# Antibody contacts on a putative sulfur carrier protein

The starting design is an antibody Fv that sits over a surface loop of its target, a putative sulfur carrier protein from Gammaproteobacteria. The structures here are models, and every effect on binding is computed rather than measured.

Target: MSTIQVELPAALQPLADGAAVMALDGTSVGDALAALQARHLAVGQRILTRGGALREHVNIFLDEDDVRALAGLETPLAGYRRMTIVPSVAGG

Starting Fv: VH: QVQLQQSGAELMKPGASVKISCKATGYTFTTYSMEWVKQRPGHGLEWIGEINLYNGDTHYNEKFKGKATFTADKSSNTAYMQLSSLTSEDSAVYYCARREFYGYKSSDYWGQGTSVTVSS VL: DIKMTQSPSSMYASLGERVTITCKASQDIDKYLNWFQQKPGKSPKTLIYRADRLDDGVPSRFSGSGSGQDYSLTISSLEYEDMGIYYCLQLYDDTFTFGSGTKLEIK

Residues are numbered sequentially along each chain, not by an antibody scheme. Target Arg50 is the hub: heavy-chain Glu50 forms a salt bridge with it, heavy-chain His59 and Tyr102 lie against it, and heavy-chain Arg99 and light-chain Asp94 hydrogen-bond to its backbone. Light-chain aromatics cover target Gly51 to Ala53, while light-chain Arg50 and Arg53 pair with target Glu74.

## Around the target's Arg50 loop

The first mutant combines heavy-chain Arg99→Leu with light-chain Tyr92→Arg. Arg99 bonds to the backbone of target Arg50; Tyr92 rests on target Ala53 and bonds through its own backbone to target Thr49. Computed binding is about unchanged, and neither mutation is kept. In a shifted pose, Leu99 has no steady contact and heavy-chain His59 leaves the target arginine, but Arg92 pairs with target Glu56 and heavy-chain Glu35 with target Arg50. Gains and losses may cancel.

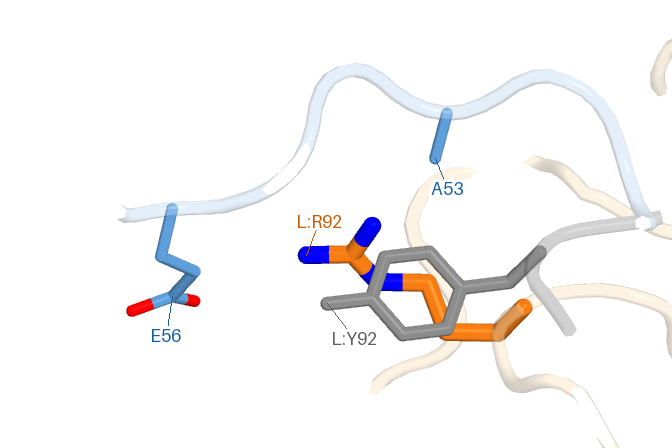
Light-chain Tyr92→Arg by target Ala53 and Glu56, with the old side chain gray, the new one orange and target residues blue. These views use one predicted model apiece and draw its polar contacts as dashes; the text counts only contacts that most of the models share.

Heavy-chain Glu50→Leu and light-chain Asp94→Asn together replace two acids that contact target Arg50. The predicted effect is negative. No reliable pose emerges; less negative charge around the arginine is a plausible cause, but neither mutation can be singled out.

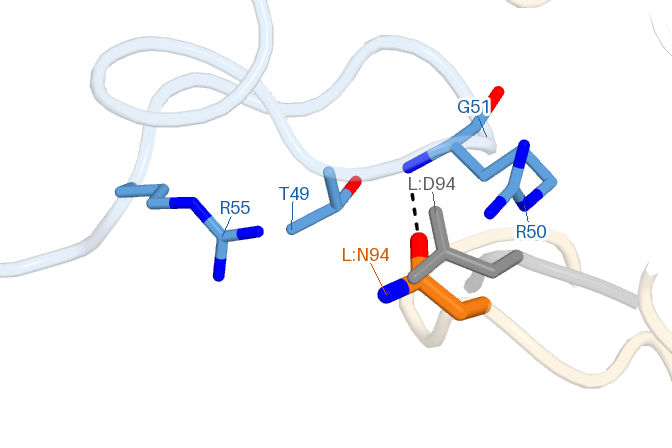
Light-chain Asp94→Asn with target Thr49, Arg50, Gly51 and Arg55.

Light-chain Tyr92→Thr, on its own, replaces the ring resting on target Ala53. Computed binding goes down. The pose is uncertain, but since arginine was tolerated here in a double mutant, the position may need more reach than threonine offers.

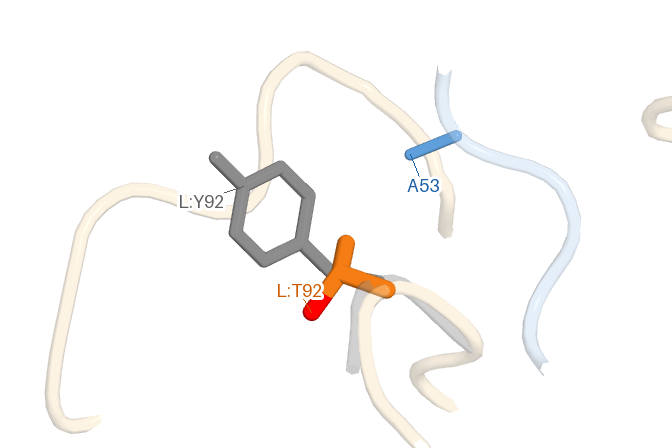
Light-chain Tyr92→Thr, laid onto the earlier design's pose, near target Ala53.

## CDR-H3 and the target helix

Heavy-chain Phe101→Leu alters a residue with no steady target contact. It is predicted to boost binding, and this mutant becomes the best design so far. The Leu101 backbone now hydrogen-bonds to target Gln37, and heavy-chain Tyr102 gains contact with target Ala38. The smaller side chain probably helps indirectly, letting the loop settle against the helix.

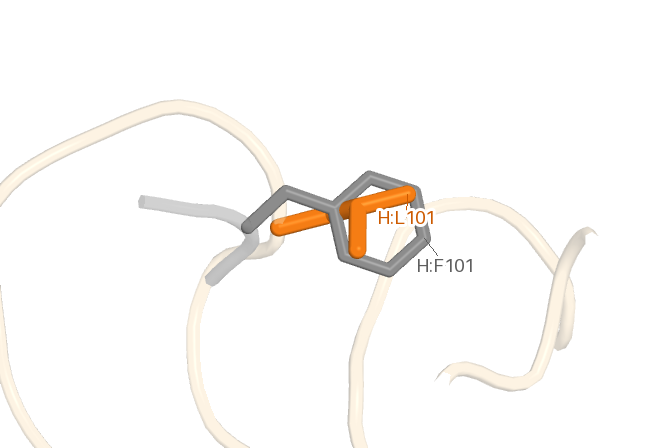
Heavy-chain Phe101→Leu, with the old binder laid onto the new pose and no target residue close enough to draw.

Next door, heavy-chain Tyr102→Phe takes the hydroxyl off a ring lying against target Gln37 and Ala38. The predicted effect is neutral, so tyrosine stays. Phenylalanine keeps those contacts and adds target Ala34, suggesting that the hydroxyl contributes little in this pose.

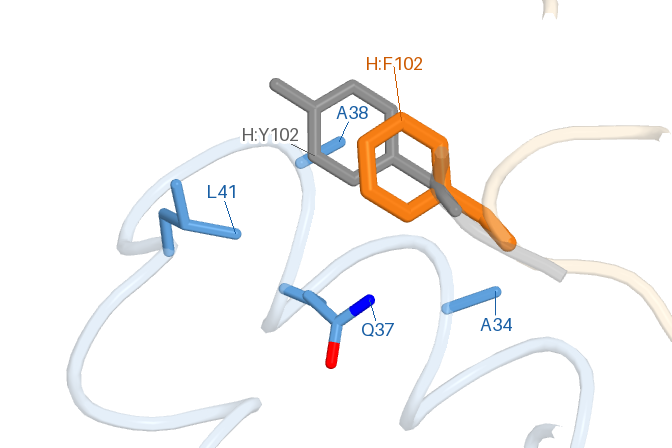
Heavy-chain Tyr102→Phe beside target Ala34, Gln37, Ala38 and Leu41.

## The flanks in CDR-L2 and CDR-H2

Light-chain Arg50→Phe replaces a salt-bridge partner of target Glu74. Computed binding hardly moves, and the arginine is retained. The ring only grazes Glu74, while heavy-chain Asp57 picks up a salt bridge to target Arg50. The original pair may be dispensable, or the new one may compensate.

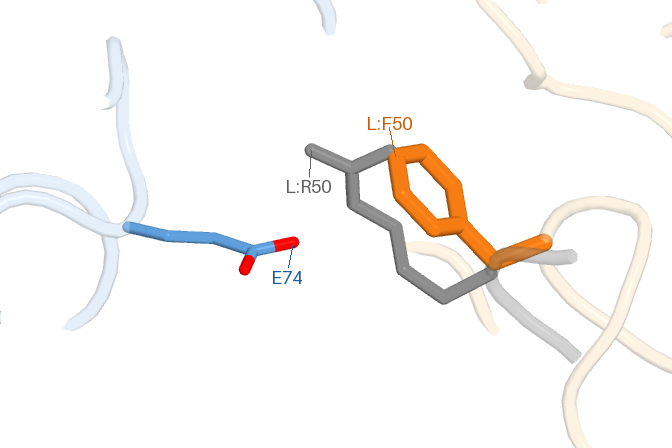
Light-chain Arg50→Phe near target Glu74.

Heavy-chain Tyr54→Ser shrinks a residue that only brushes target Leu41. Computed binding goes up, and the serine is carried forward. It makes no steady contact, so the contacts do not explain the gain.

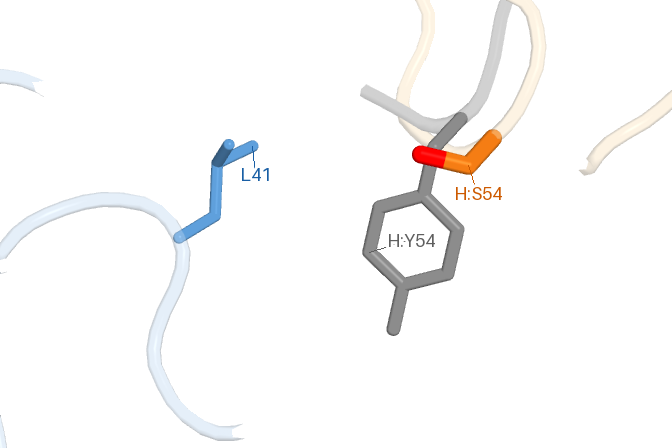
Heavy-chain Tyr54→Ser near target Leu41.

## The walls around target Arg50 to Ala53

Light-chain Tyr32→Ser replaces a ring that covers target Gly52 and Ala53 and hydrogen-bonds to the Gly52 backbone. This is predicted to diminish binding. Serine hardly reaches Ala53. Such small target residues leave their backbone exposed, and a broad ring with a hydroxyl at its tip probably suits that surface.

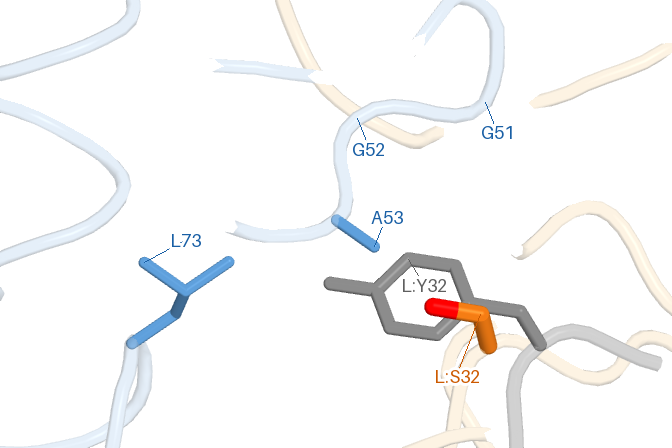
Light-chain Tyr32→Ser with target Gly51, Gly52, Ala53 and Leu73.

Heavy-chain Arg99→Glu reverses the charge of a residue bonded to the backbone of target Arg50. The predicted effect is strongly negative, and the pose can no longer be trusted. Leucine was tolerated in the first double mutant, so the lost bond is unlikely to be the whole story. A carboxylate may be repelled by backbone carbonyls or by the antibody's nearby acids.

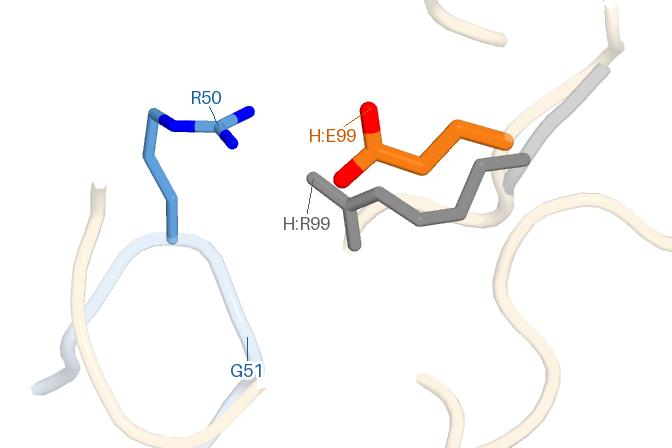
Heavy-chain Arg99→Glu, laid onto the earlier design's pose, by target Arg50 and Gly51.

Light-chain Asp93→Asn neutralizes a residue that skims target Thr49, Arg50 and Gly51. The predicted effect is positive, and Asn93 joins the best design so far. The contacts remain just as faint and offer no explanation, though an amide may be easier than a charge to accommodate beside the loop.

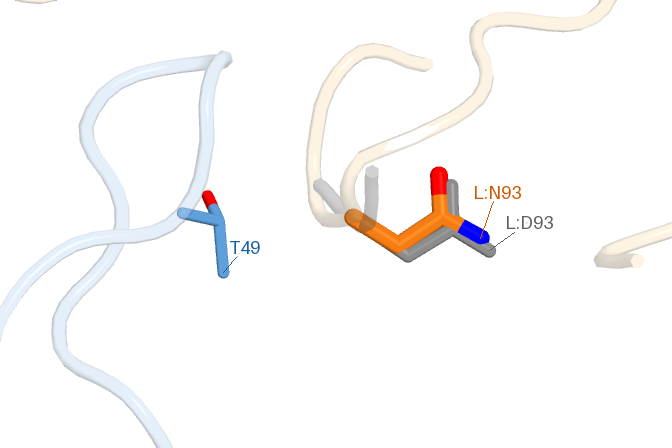
Light-chain Asp93→Asn next to target Thr49.

Heavy-chain Glu50→Tyr puts a ring in place of the acid paired with target Arg50. Computed binding holds roughly level, and glutamate stays. The tyrosine lies against the arginine, which finds a salt bridge with heavy-chain Glu35 and a hydrogen bond with heavy-chain Ser33. Meanwhile, heavy-chain His59 and light-chain Asp94 stop packing against it, and heavy-chain Arg99 loses its bond and sits close to the like charge. The site seems able to swap partners without net gain.

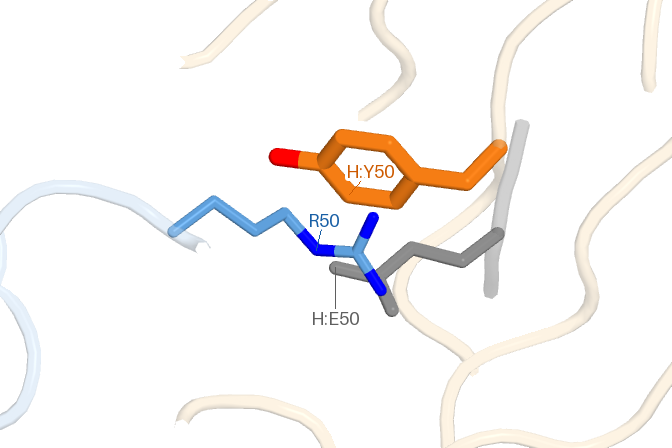
Heavy-chain Glu50→Tyr against target Arg50.

Light-chain Asp94→Leu replaces an acid that touches target Arg50, bonds to its backbone and by now also pairs with target Arg55. Computed binding goes down sharply. There is no dependable pose to inspect, but a leucine side chain can make neither polar interaction, which likely accounts for the drop.

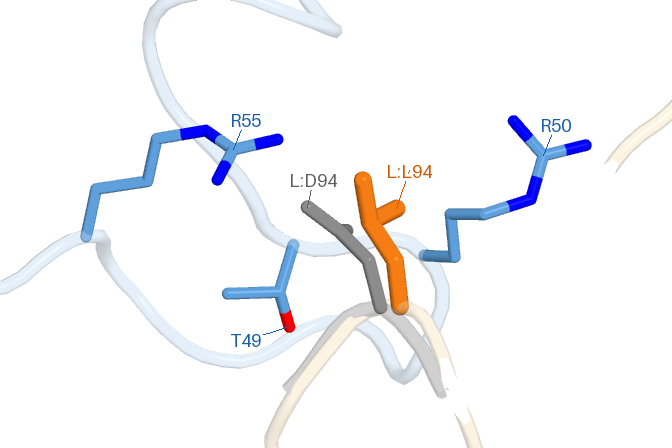
Light-chain Asp94→Leu, laid onto the earlier design's pose, with target Thr49, Arg50 and Arg55.

## The helix-facing side

Heavy-chain Tyr102→Gly removes the ring on target Gln37 and Ala38, and in the same mutant light-chain Asn93→Asp restores the acid skimming target Thr49 to Gly51. The pair is predicted to diminish binding. Gly102 has no steady contact, and Asp93 still only skims the loop. Lost packing could contribute, but undoing the earlier gain at light-chain 93 might be enough by itself.

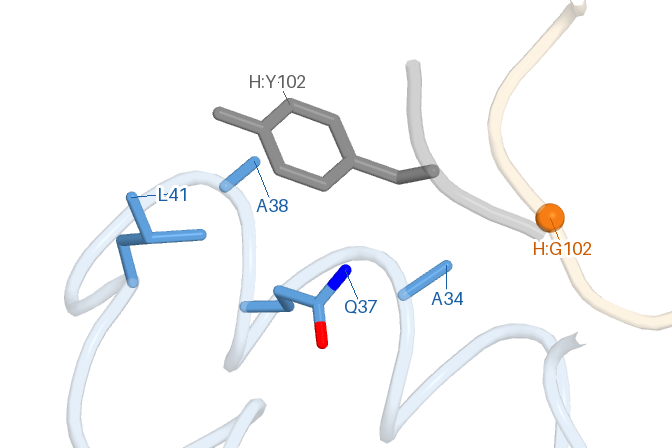
Heavy-chain Tyr102→Gly beside target Ala34, Gln37, Ala38 and Leu41.

Heavy-chain Asp57→Gly removes a side chain in light contact with target Gln45 and Arg50. The predicted effect is negative. Glycine makes no steady contact, and so small a loss explains little; weaker attraction to the arginine or a floppier CDR-H2 may be responsible.

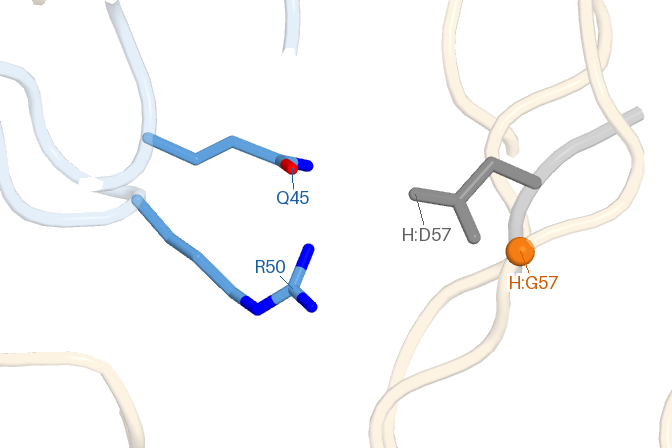
Heavy-chain Asp57→Gly near target Gln45 and Arg50.

## The tip of CDR-H3

Heavy-chain Tyr104→Phe changes a ring that just brushes target Gly51 and Gly52. No appreciable change in binding is predicted, and the mutation is dropped. Phe104 lies against target Gly30, and heavy-chain Asp57 gains a hydrogen bond to target Gln45, but these apparently add little.

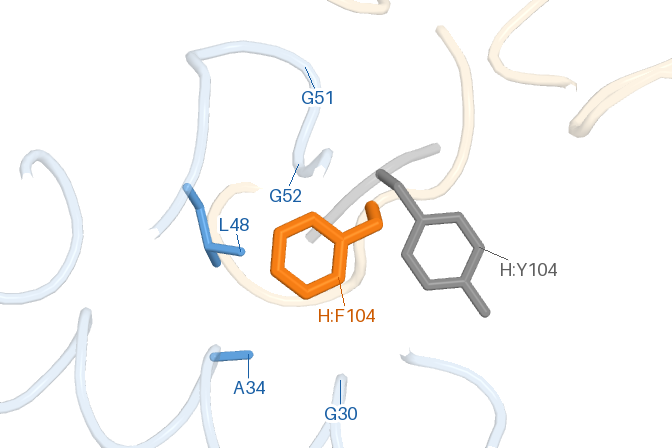
Heavy-chain Tyr104→Phe with target Gly30, Ala34, Leu48, Gly51 and Gly52.

Heavy-chain Gly103→Ser and Tyr104→Trp enlarge neighboring residues, both in marginal contact with target Gly51 and Gly52. Computed binding goes up, and both are kept. Ser103 now bonds backbone to backbone with target Arg50, as Trp104 does with target Gly51. Heavy-chain Tyr102 also gains packing against target Leu41 and Gln45 and a hydrogen bond to the latter. The pair probably reshapes the loop to match the target's backbone, though their separate contributions are unknown.

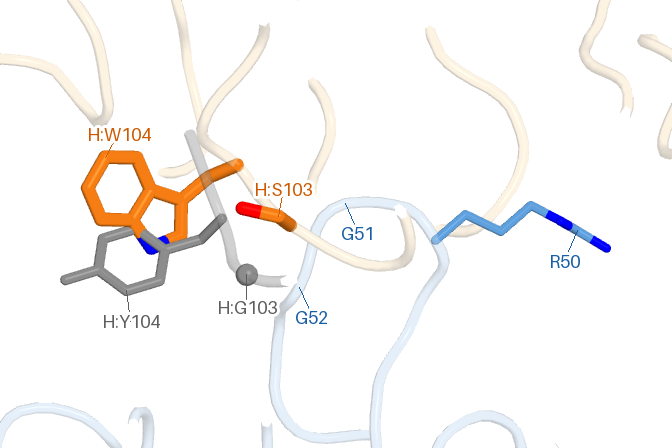
Heavy-chain Gly103→Ser and Tyr104→Trp along target Arg50, Gly51 and Gly52.

## The interface as a whole

The best design overall carries heavy-chain Tyr54→Ser, Phe101→Leu, Gly103→Ser and Tyr104→Trp, plus light-chain Asp93→Asn. Its predicted binding is far better than that of the starting design, with moderate confidence in the modelled interface.

Final Fv: VH: QVQLQQSGAELMKPGASVKISCKATGYTFTTYSMEWVKQRPGHGLEWIGEINLSNGDTHYNEKFKGKATFTADKSSNTAYMQLSSLTSEDSAVYYCARRELYSWKSSDYWGQGTSVTVSS VL: DIKMTQSPSSMYASLGERVTITCKASQDIDKYLNWFQQKPGKSPKTLIYRADRLDDGVPSRFSGSGSGQDYSLTISSLEYEDMGIYYCLQLYNDTFTFGSGTKLEIK

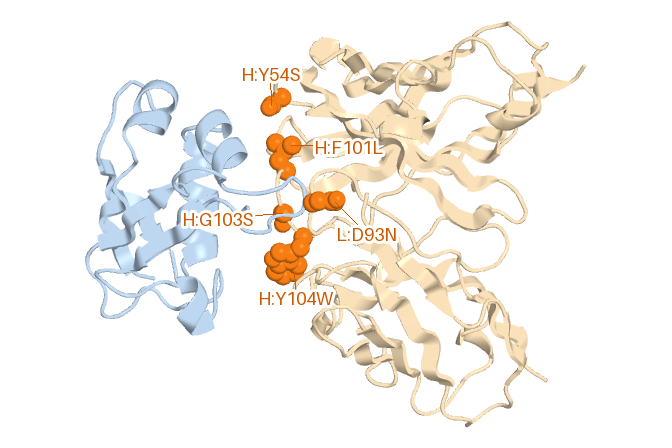
The final complex, with the target pale blue, the binder pale orange and side chains that differ from the start as orange spheres.

The predictions favor a binder that surrounds target Arg50 and satisfies the exposed backbone of its loop. That means aspartate at light-chain 94, tyrosine at light-chain 32, a long side chain at light-chain 92 and arginine at heavy-chain 99. Heavy-chain 50 accepts glutamate or tyrosine, and Asp57 in the same chain is worth keeping.

In CDR-H3, they favor Leu101 and the Ser103–Trp104 pair, all bonding through their backbones, with an aromatic ring at 102 against the target helix. At the margins, serine is preferred to tyrosine at heavy-chain 54, and asparagine to aspartate at light-chain 93. The changes to avoid are small residues at light-chain 32 or 92, glycine at heavy-chain 57 and, above all, glutamate at heavy-chain 99 or leucine at light-chain 94.